Substitutions in a minibinder against a Linum phytocyanin domain

The target is a phytocyanin domain-containing protein from Linum, possibly one domain of it: MEQSCFVSSAITALLLLLVHGQSLFAGATTYTVGGLDGWTMEQAKIWPKGKSFKAGDYLEFTYNYEFVNVITTAKKTEYDQCKLPVFGIYQSGRDFIRLHRGHNYFFSGMGGQCQLGFKMAIFAE

The starting design is a 92-residue minibinder: SKEALAKRLAPKIKDPKKRKSYEKGLEAVKELDAGKDPDEVLRKHGRDVAFFNPKFPELVLEELGDAGKEIGKEAILAYEKYNKIYQRLKAQ

The predicted pose of the binder on its target:
Amino acid sequence: MEQSCFVSSAITALLLLLVHGQSLFAGATTYTVGGLDGWTMEQAKIWPKGKSFKAGDYLEFTYNYEFVNVITTAKKTEYDQCKLPVFGIYQSGRDFIRLHRGHNYFFSGMGGQCQLGFKMAIFAE
Amino acid sequence: SKEALAKRLAPKIKDPKKRKSYEKGLEAVKELDAGKDPDEVLRKHGRDVAFFNPKFPELVLEELGDAGKEIGKEAILAYEKYNKIYQRLKAQ
Repeated sequence: MEQSCFVSSAITALLLLLVHGQSLFAGATTYTVGGLDGWTMEQAKIWPKGKSFKAGDYLEFTYNYEFVNVITTAKKTEYDQCKLPVFGIYQSGRDFIRLHRGHNYFFSGMGGQCQLGFKMAIFAE
Repeated sequence: SKEALAKRLAPKIKDPKKRKSYEKGLEAVKELDAGKDPDEVLRKHGRDVAFFNPKFPELVLEELGDAGKEIGKEAILAYEKYNKIYQRLKAQ
């Protein structure tokens, strides 16, 4: 009688751990920003609409490094003011950037581009 | 129109080298929009065409302030539309 109750509780606890463990061990999703168009000012505006992002996911940025770059920051003031951070400057032409929980801000720091609207805000749960 | 805006703003670009680059860029975009062969258009106007110069958005904001914003946006959009052709031509 009590052995049956203990087994049922243990199975329930194991199932809860498996469900939570599977969530913790679920692989990161990688999104290609702008799809085939890549990292562009137009895609920065439209691409994130209707998408849901999670902390630990990756964004892939593809672009011509002679014309644009990728700046990432968690600080809204740097994003709003197009201010270059000390870290989070990418210029390789293909970058994978991990999403932090909360607000993730991206822009092109090449001269004038951010001020002209080349910026993207992503919220990750 | 892009042509009307360009004619208004080109004389305000005081550096003659930058002004020439801007004017060449406008002509190249006009020819591309008219359906001319992209390879021929970009060879004719060269790789320093303003709409494909990464420093041009900064230049128009410095020279024109807020009045240069629309031109700067047009330059980025023209690059985005024709960048694959530009990439091929710069390798030559």

All structures and effects on binding described here are computed by a prediction model, not measured in a laboratory.

Q: The starting design is the first parent, meaning the best design so far. What does G72R, in binder helix 4, do to it?

A: G72R is predicted to be very harmful. Binder G72 only grazes target L116, and with arginine there the model finds no reliable way to dock the binder. Glycine has no side chain, so a long, charged one may simply lack room. The parent is kept.

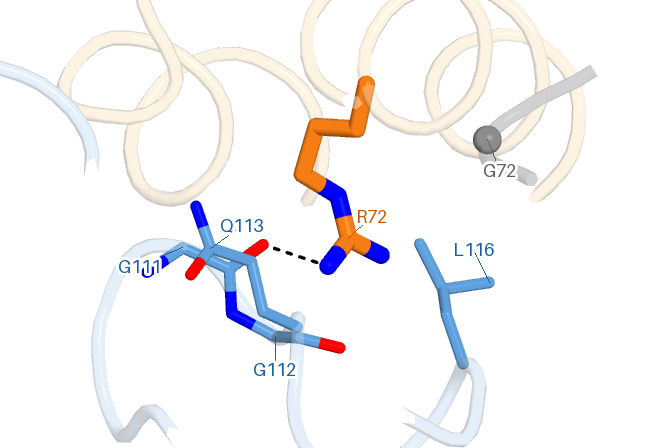
Binder G72R, with the old residue in gray, the new side chain in orange and target G111, G112, Q113 and L116 in blue. In every panel, a dashed line is a polar contact in that particular model; a bond that most other predictions lack is treated as absent in the text.

Q: How does E58F, in binder helix 3, compare with the parent?

A: Computed binding goes down sharply, and the mutant is dropped. Binder E58 rests against target G111, and their backbones share a hydrogen bond. The mutant has no dependable placement. A backbone bond needs no particular side chain, so the likelier trouble is the bulky ring.

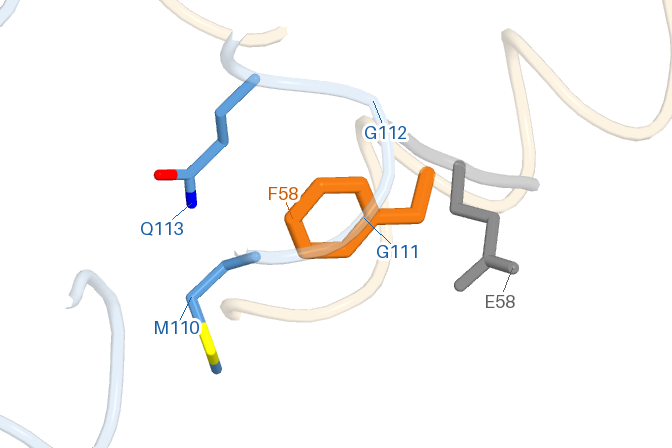
Binder E58F with target M110, G111, G112 and Q113.

Q: What follows from L61Y, also in binder helix 3?

A: This substitution is computed to be strongly unfavorable and is not kept. Binder L61 lies against target G112 and L116, whereas the tyrosine mutant cannot be positioned with confidence. Leucine against leucine is a natural hydrophobic pairing, and a larger, rigid ring probably fits that space poorly.

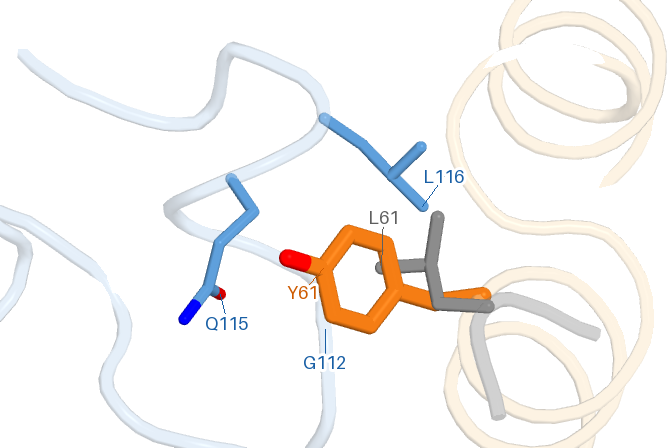
Binder L61Y with target G112, Q115 and L116.

Q: What is the effect of E80T in binder helix 4?

A: Computed binding falls steeply, so the parent stays. Binder E80 contacts target T40 and M41 and hydrogen bonds to the backbone of target M41 and E42, despite the nearby negative charge of E42. With threonine, the arrangement of the complex is uncertain. Its short side chain probably cannot reach those backbone groups.

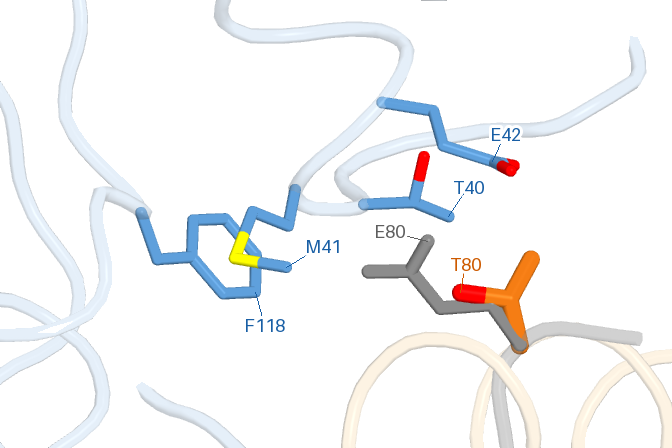
Binder E80T with target T40, M41, E42 and F118.

Q: How does the mutant L61M, in binder helix 3, fare?

A: L61M is predicted to be harmful, and leucine is retained. The parent's contacts with target G112 and L116 give way to an unsettled complex. Methionine is hydrophobic too, which suggests that the compact, branched shape of leucine matters as well as its oiliness.

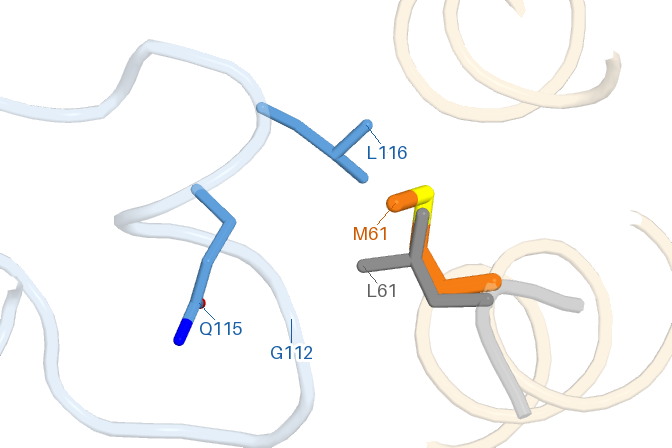
Binder L61M with target G112, Q115 and L116.

Q: What does A50L do in binder helix 3?

A: Computed binding goes up sharply, and this mutant becomes the parent. Binder A50 has no consistent target contact, but L50 sits against target F67, and binder F51 now meets that ring too. Three contacts disappear: binder P57 with target G112, binder I76 with target Q113, and the backbone hydrogen bond from binder E58 to target G111. Better hydrophobic cover for target F67 appears to outweigh these losses.

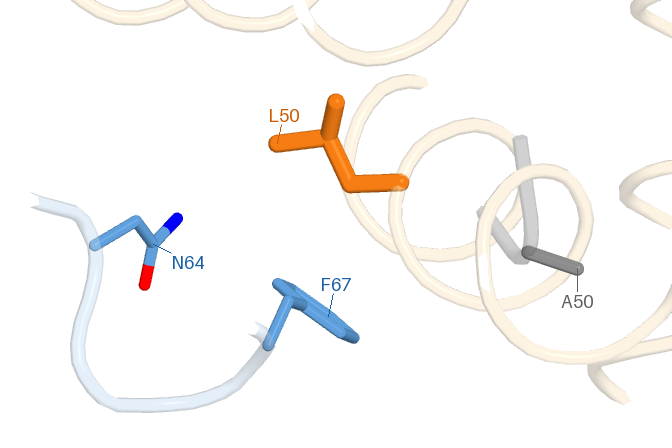
Binder A50L with target N64 and F67.

Q: With A50L in place, what comes of E80D in binder helix 4?

A: E80D is computed to be unfavorable and is set aside. Aspartate keeps the contact with target T40 and the hydrogen bond to the backbone of target M41, and it is no longer close to the like charge of target E42. However, it loses glutamate's packing against target M41. The charge is unchanged, so the missing methylene group is the likely cost.

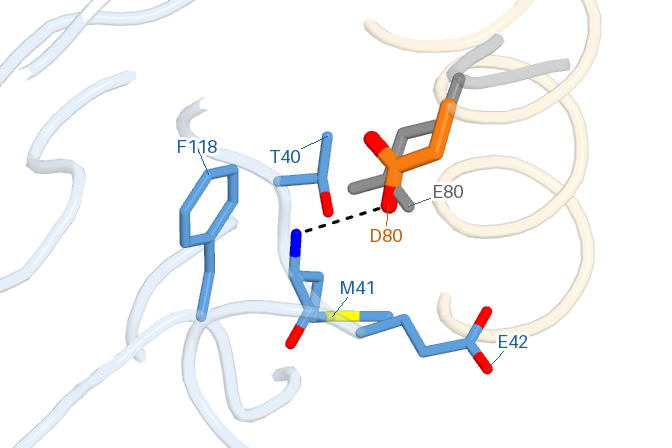
Binder E80D with target T40, M41, E42 and F118.

Q: How does the parent respond to L77Y in binder helix 4?

A: L77Y is predicted to be helpful and is carried forward. Binder L77 touches only target M41. Tyrosine keeps that contact, extends to target E42 and hydrogen bonds to target K45, while binder K73 gains a contact with target M41. A ring tipped with a hydroxyl plausibly suits a spot where hydrophobic surface borders charged residues.

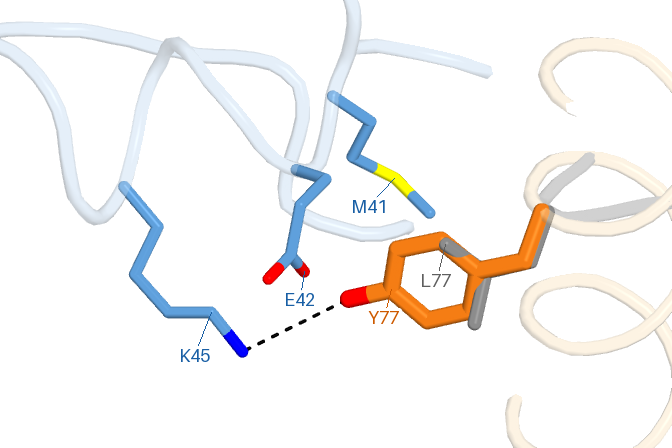
Binder L77Y with target M41, E42 and K45.

Q: The parent now carries A50L/L77Y. What happens with I76N in binder helix 4?

A: Computed binding drops a long way, and isoleucine stays. Binder I76 leans on target M41, and the asparagine mutant yields no trustworthy bound structure. A polar amide is probably a poor replacement for a hydrocarbon beside methionine, since it gives up water without an obvious hydrogen bond in return.

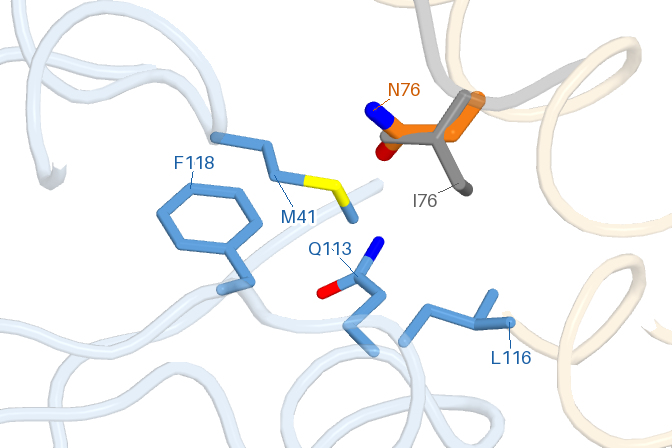
Binder I76N with target M41, Q113, L116 and F118.

Q: What is the result of F51D in binder helix 3?

A: The substitution is predicted to be harmful and is discarded. Binder F51 nestles against target F67, which aspartate hardly reaches, and binder Y79 also loses its contact with target V68. A small, charged group presumably leaves this hydrophobic patch less well covered.

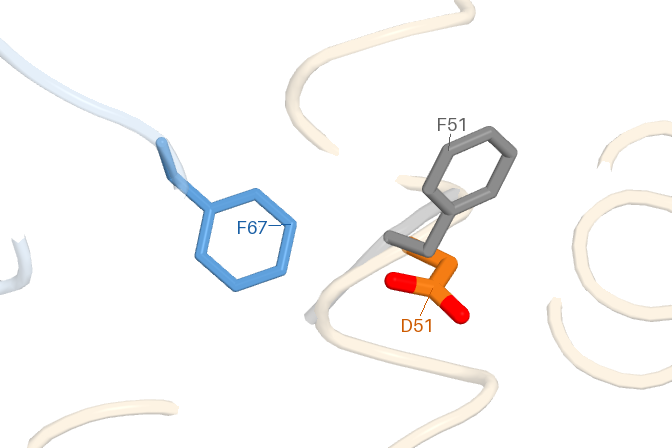
Binder F51D with target F67.

Q: What about F51W at the same binder position?

A: F51W is computed to be strongly unfavorable, so phenylalanine remains. Although aromatic, tryptophan makes only marginal contact with target F67, and binder E80 ends up near the like charge of target E42. Taken with F51D, this suggests that the position needs a nonpolar ring of the size and shape of phenylalanine.

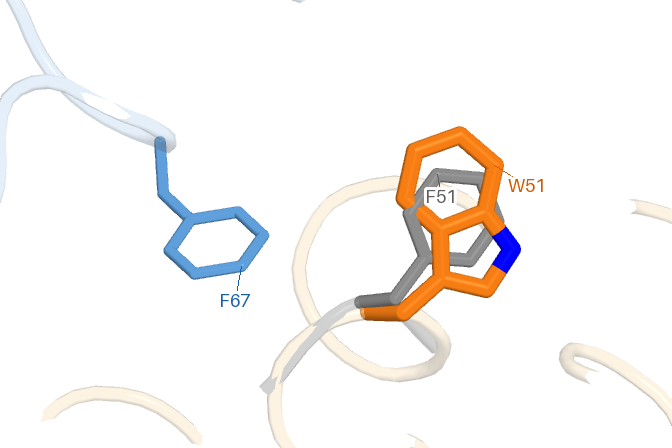
Binder F51W with target F67.

Q: How does G72D, in binder helix 4, compare with the parent?

A: Computed binding goes far down, and the parent is unchanged. Binder G72 just brushes target L116, and with aspartate the model cannot settle on a binding mode. Positive and negative side chains have both fared badly here, which points to limited room or intolerance of any charge.

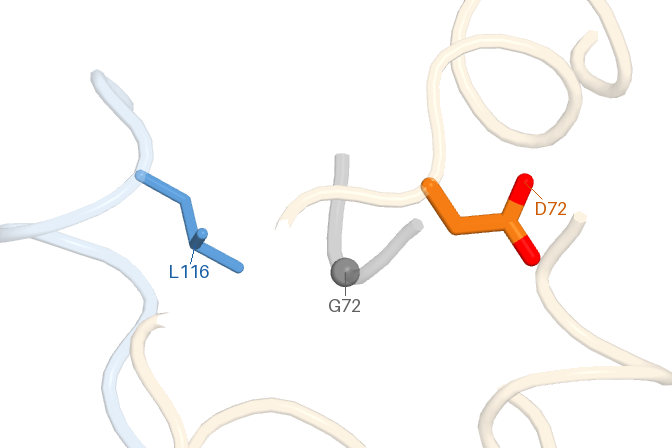
Binder G72D with target L116.

Q: What does K69D do in binder helix 4?

A: K69D is predicted to be very harmful and is not adopted. Both lysine and aspartate contact target L116, so the contacts do not explain the loss. Lysine's long hydrocarbon stem may be a better neighbor for leucine than a short acid, or the charge reversal itself may matter.

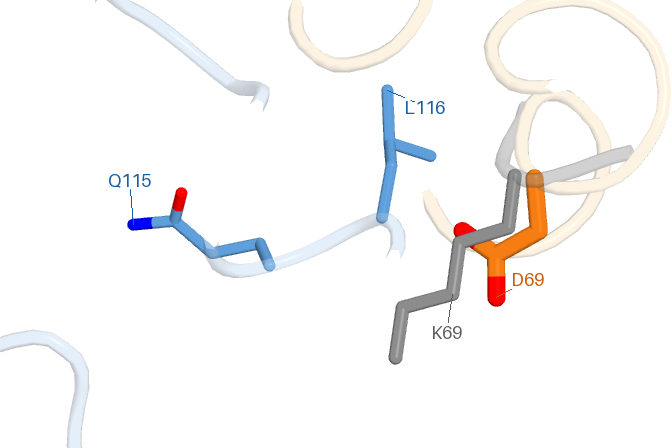
Binder K69D with target Q115 and L116.

Q: What follows from E80V in binder helix 4?

A: E80V is computed to be highly unfavorable, and glutamate stays. In this parent, binder E80 touches target T40 and M41 and bonds to the backbone of target M41 and E42. The valine mutant has no convincing docked position. Valine's side chain cannot form hydrogen bonds, and the results with threonine, aspartate and valine together suggest that both the carboxylate and its reach count.

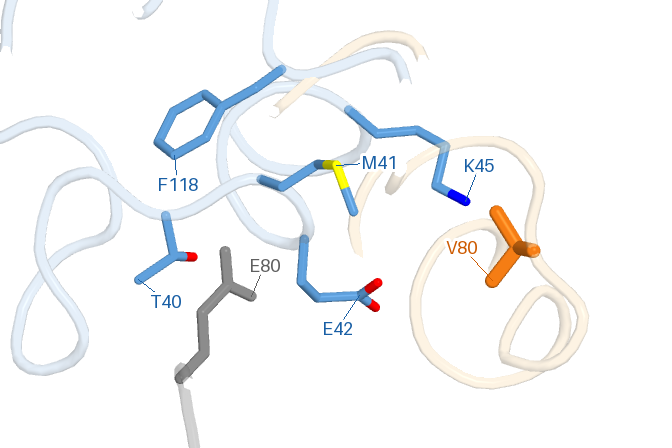
Binder E80V with target T40, M41, E42, K45 and F118.

Q: How does the mutant E58Y, in binder helix 3, fare?

A: Computed binding declines greatly, and the mutant is dropped. Tyrosine lies against target G111 just as glutamate does, so the contacts offer no clear cause. The result echoes E58F and suggests that aromatic bulk is poorly tolerated here.

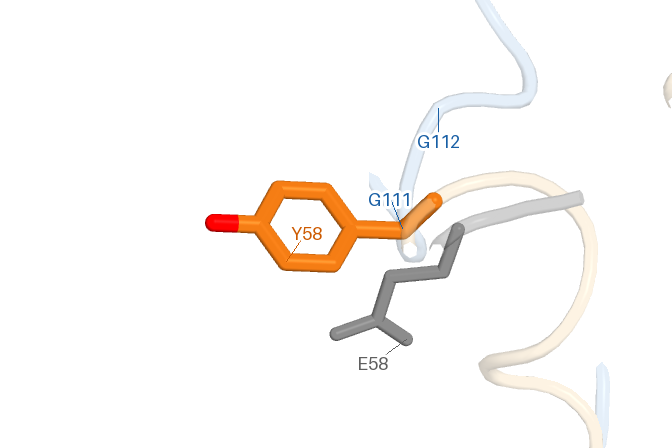
Binder E58Y with target G111 and G112.

Q: What is the effect of P54V in binder helix 3?

A: P54V is computed to be favorable, making this mutant the new parent. Proline and valine both contact target F67, but binder R47 now joins them at that ring. Valine may present a better hydrophobic shape, or removing proline's backbone constraint may let the helix sit differently against the target.

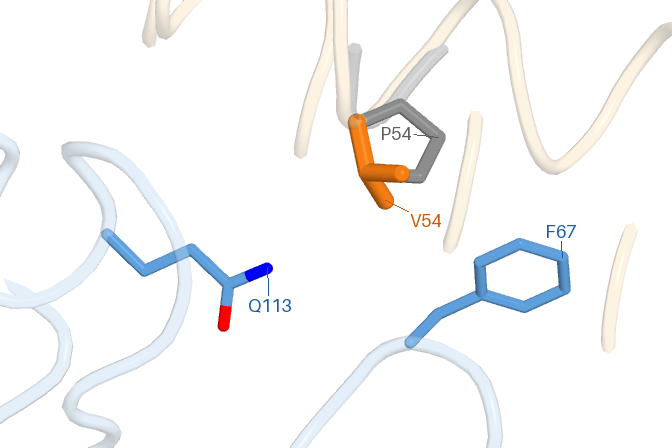
Binder P54V with target F67 and Q113.

Q: The parent is now A50L/P54V/L77Y. What comes of K73E in binder helix 4?

A: K73E is predicted to be harmless, but it brings no clear gain and is not kept. Glutamate touches target M41 and L116 as lysine does. These contacts probably rely on the methylene groups that both side chains offer, with little regard for the charge at the tip.

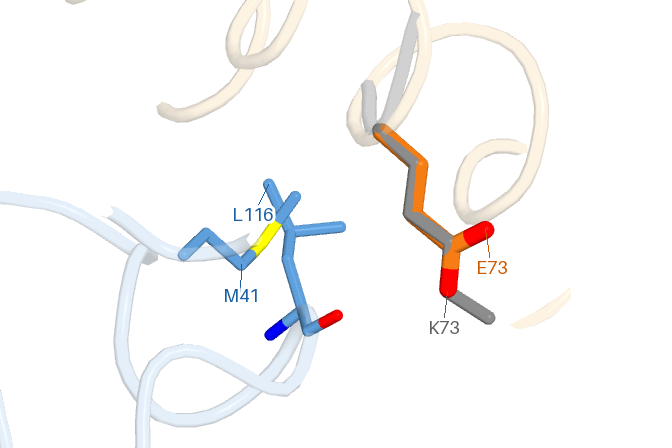
Binder K73E with target M41 and L116.

Q: What happens with E58A in binder helix 3?

A: Computed binding is about level, and the parent stays. Alanine preserves the contact with target G111, so the glutamate carboxylate seems dispensable. Set beside the phenylalanine and tyrosine mutants, this suggests that the position accepts a smaller side chain much more readily than a large ring.

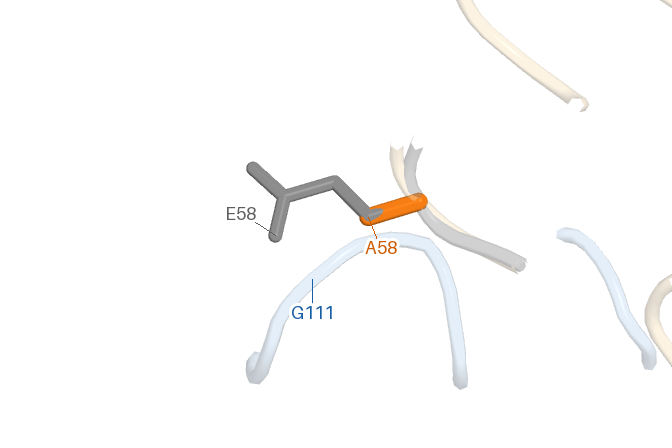
Binder E58A with target G111.

Q: How does the parent respond to P57R in binder helix 3?

A: P57R is predicted to be very harmful, and proline is retained. Binder P57 scarcely meets target L116. Arginine hydrogen bonds to the backbone of target G111 and lies against target Q113 and L116, and binder I76 gains a contact with target L116. Meanwhile, binder R47 loses target F67 and binder K73 loses target M41. Making room for arginine may shift the binder away from contacts worth more than the new ones.

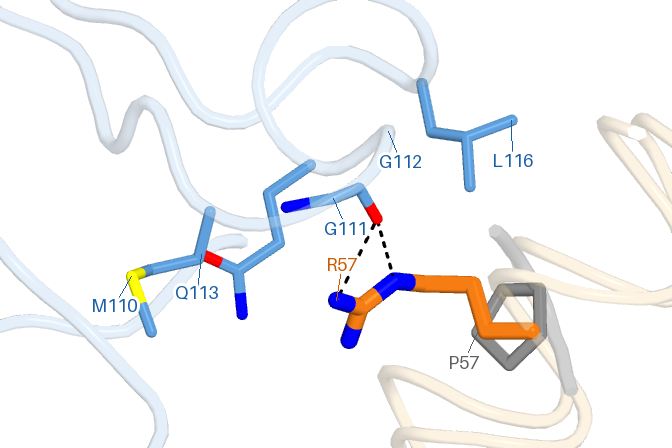
Binder P57R with target M110, G111, G112, Q113 and L116.

The best design overall is A50L/P54V/L77Y, with predicted binding far above that of the start and a confidently modelled interface: SKEALAKRLAPKIKDPKKRKSYEKGLEAVKELDAGKDPDEVLRKHGRDVLFFNVKFPELVLEELGDAGKEIGKEAIYAYEKYNKIYQRLKAQ

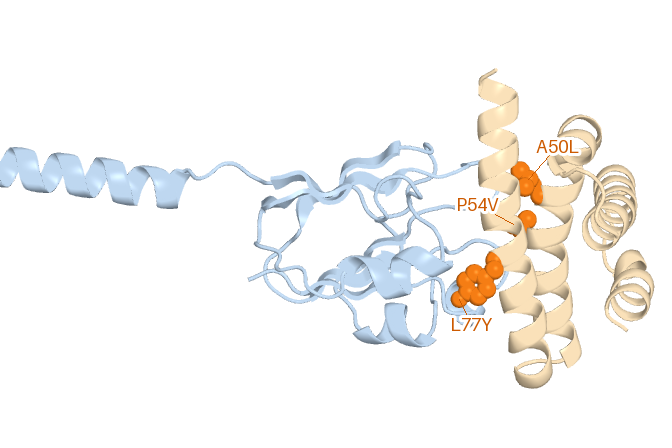
The whole final complex, with the target in pale blue, the binder in pale orange and the side chains of A50L/P54V/L77Y as orange spheres.

The predictions favor a binder that surrounds target F67 with well-fitted hydrophobic side chains. Binder L50, F51 and V54 do this along with R47 and Y79, and leucine at position 50 gives the largest computed gain. Binder position 51 favors phenylalanine over both aspartate and tryptophan.

Around target M41, the predictions favor hydrophobic isoleucine at binder position 76, tyrosine at 77 and glutamate at 80, which is long enough both to lie against the methionine and to bond to its backbone. The hydrogen bond from binder Y77 to target K45 is absent from the final model, so tyrosine's packing may be its steadier contribution. That model also has salt bridges from binder R47 to target E66 and from binder K84 to target D37, and a hydrogen bond from binder N83 to target N64, though no mutant tests these.

Along target G111, G112 and L116, the predictions favor leucine at binder position 61, lysine at 69, glycine at 72 and proline at 57. Binder position 58 tolerates alanine, and 73 tolerates glutamate. The binder changes they weigh against are aromatic rings at 58, tyrosine or methionine at 61, arginine at 57, aspartate at 69, charged side chains at 72, a polar amide at 76 and shorter side chains at 80.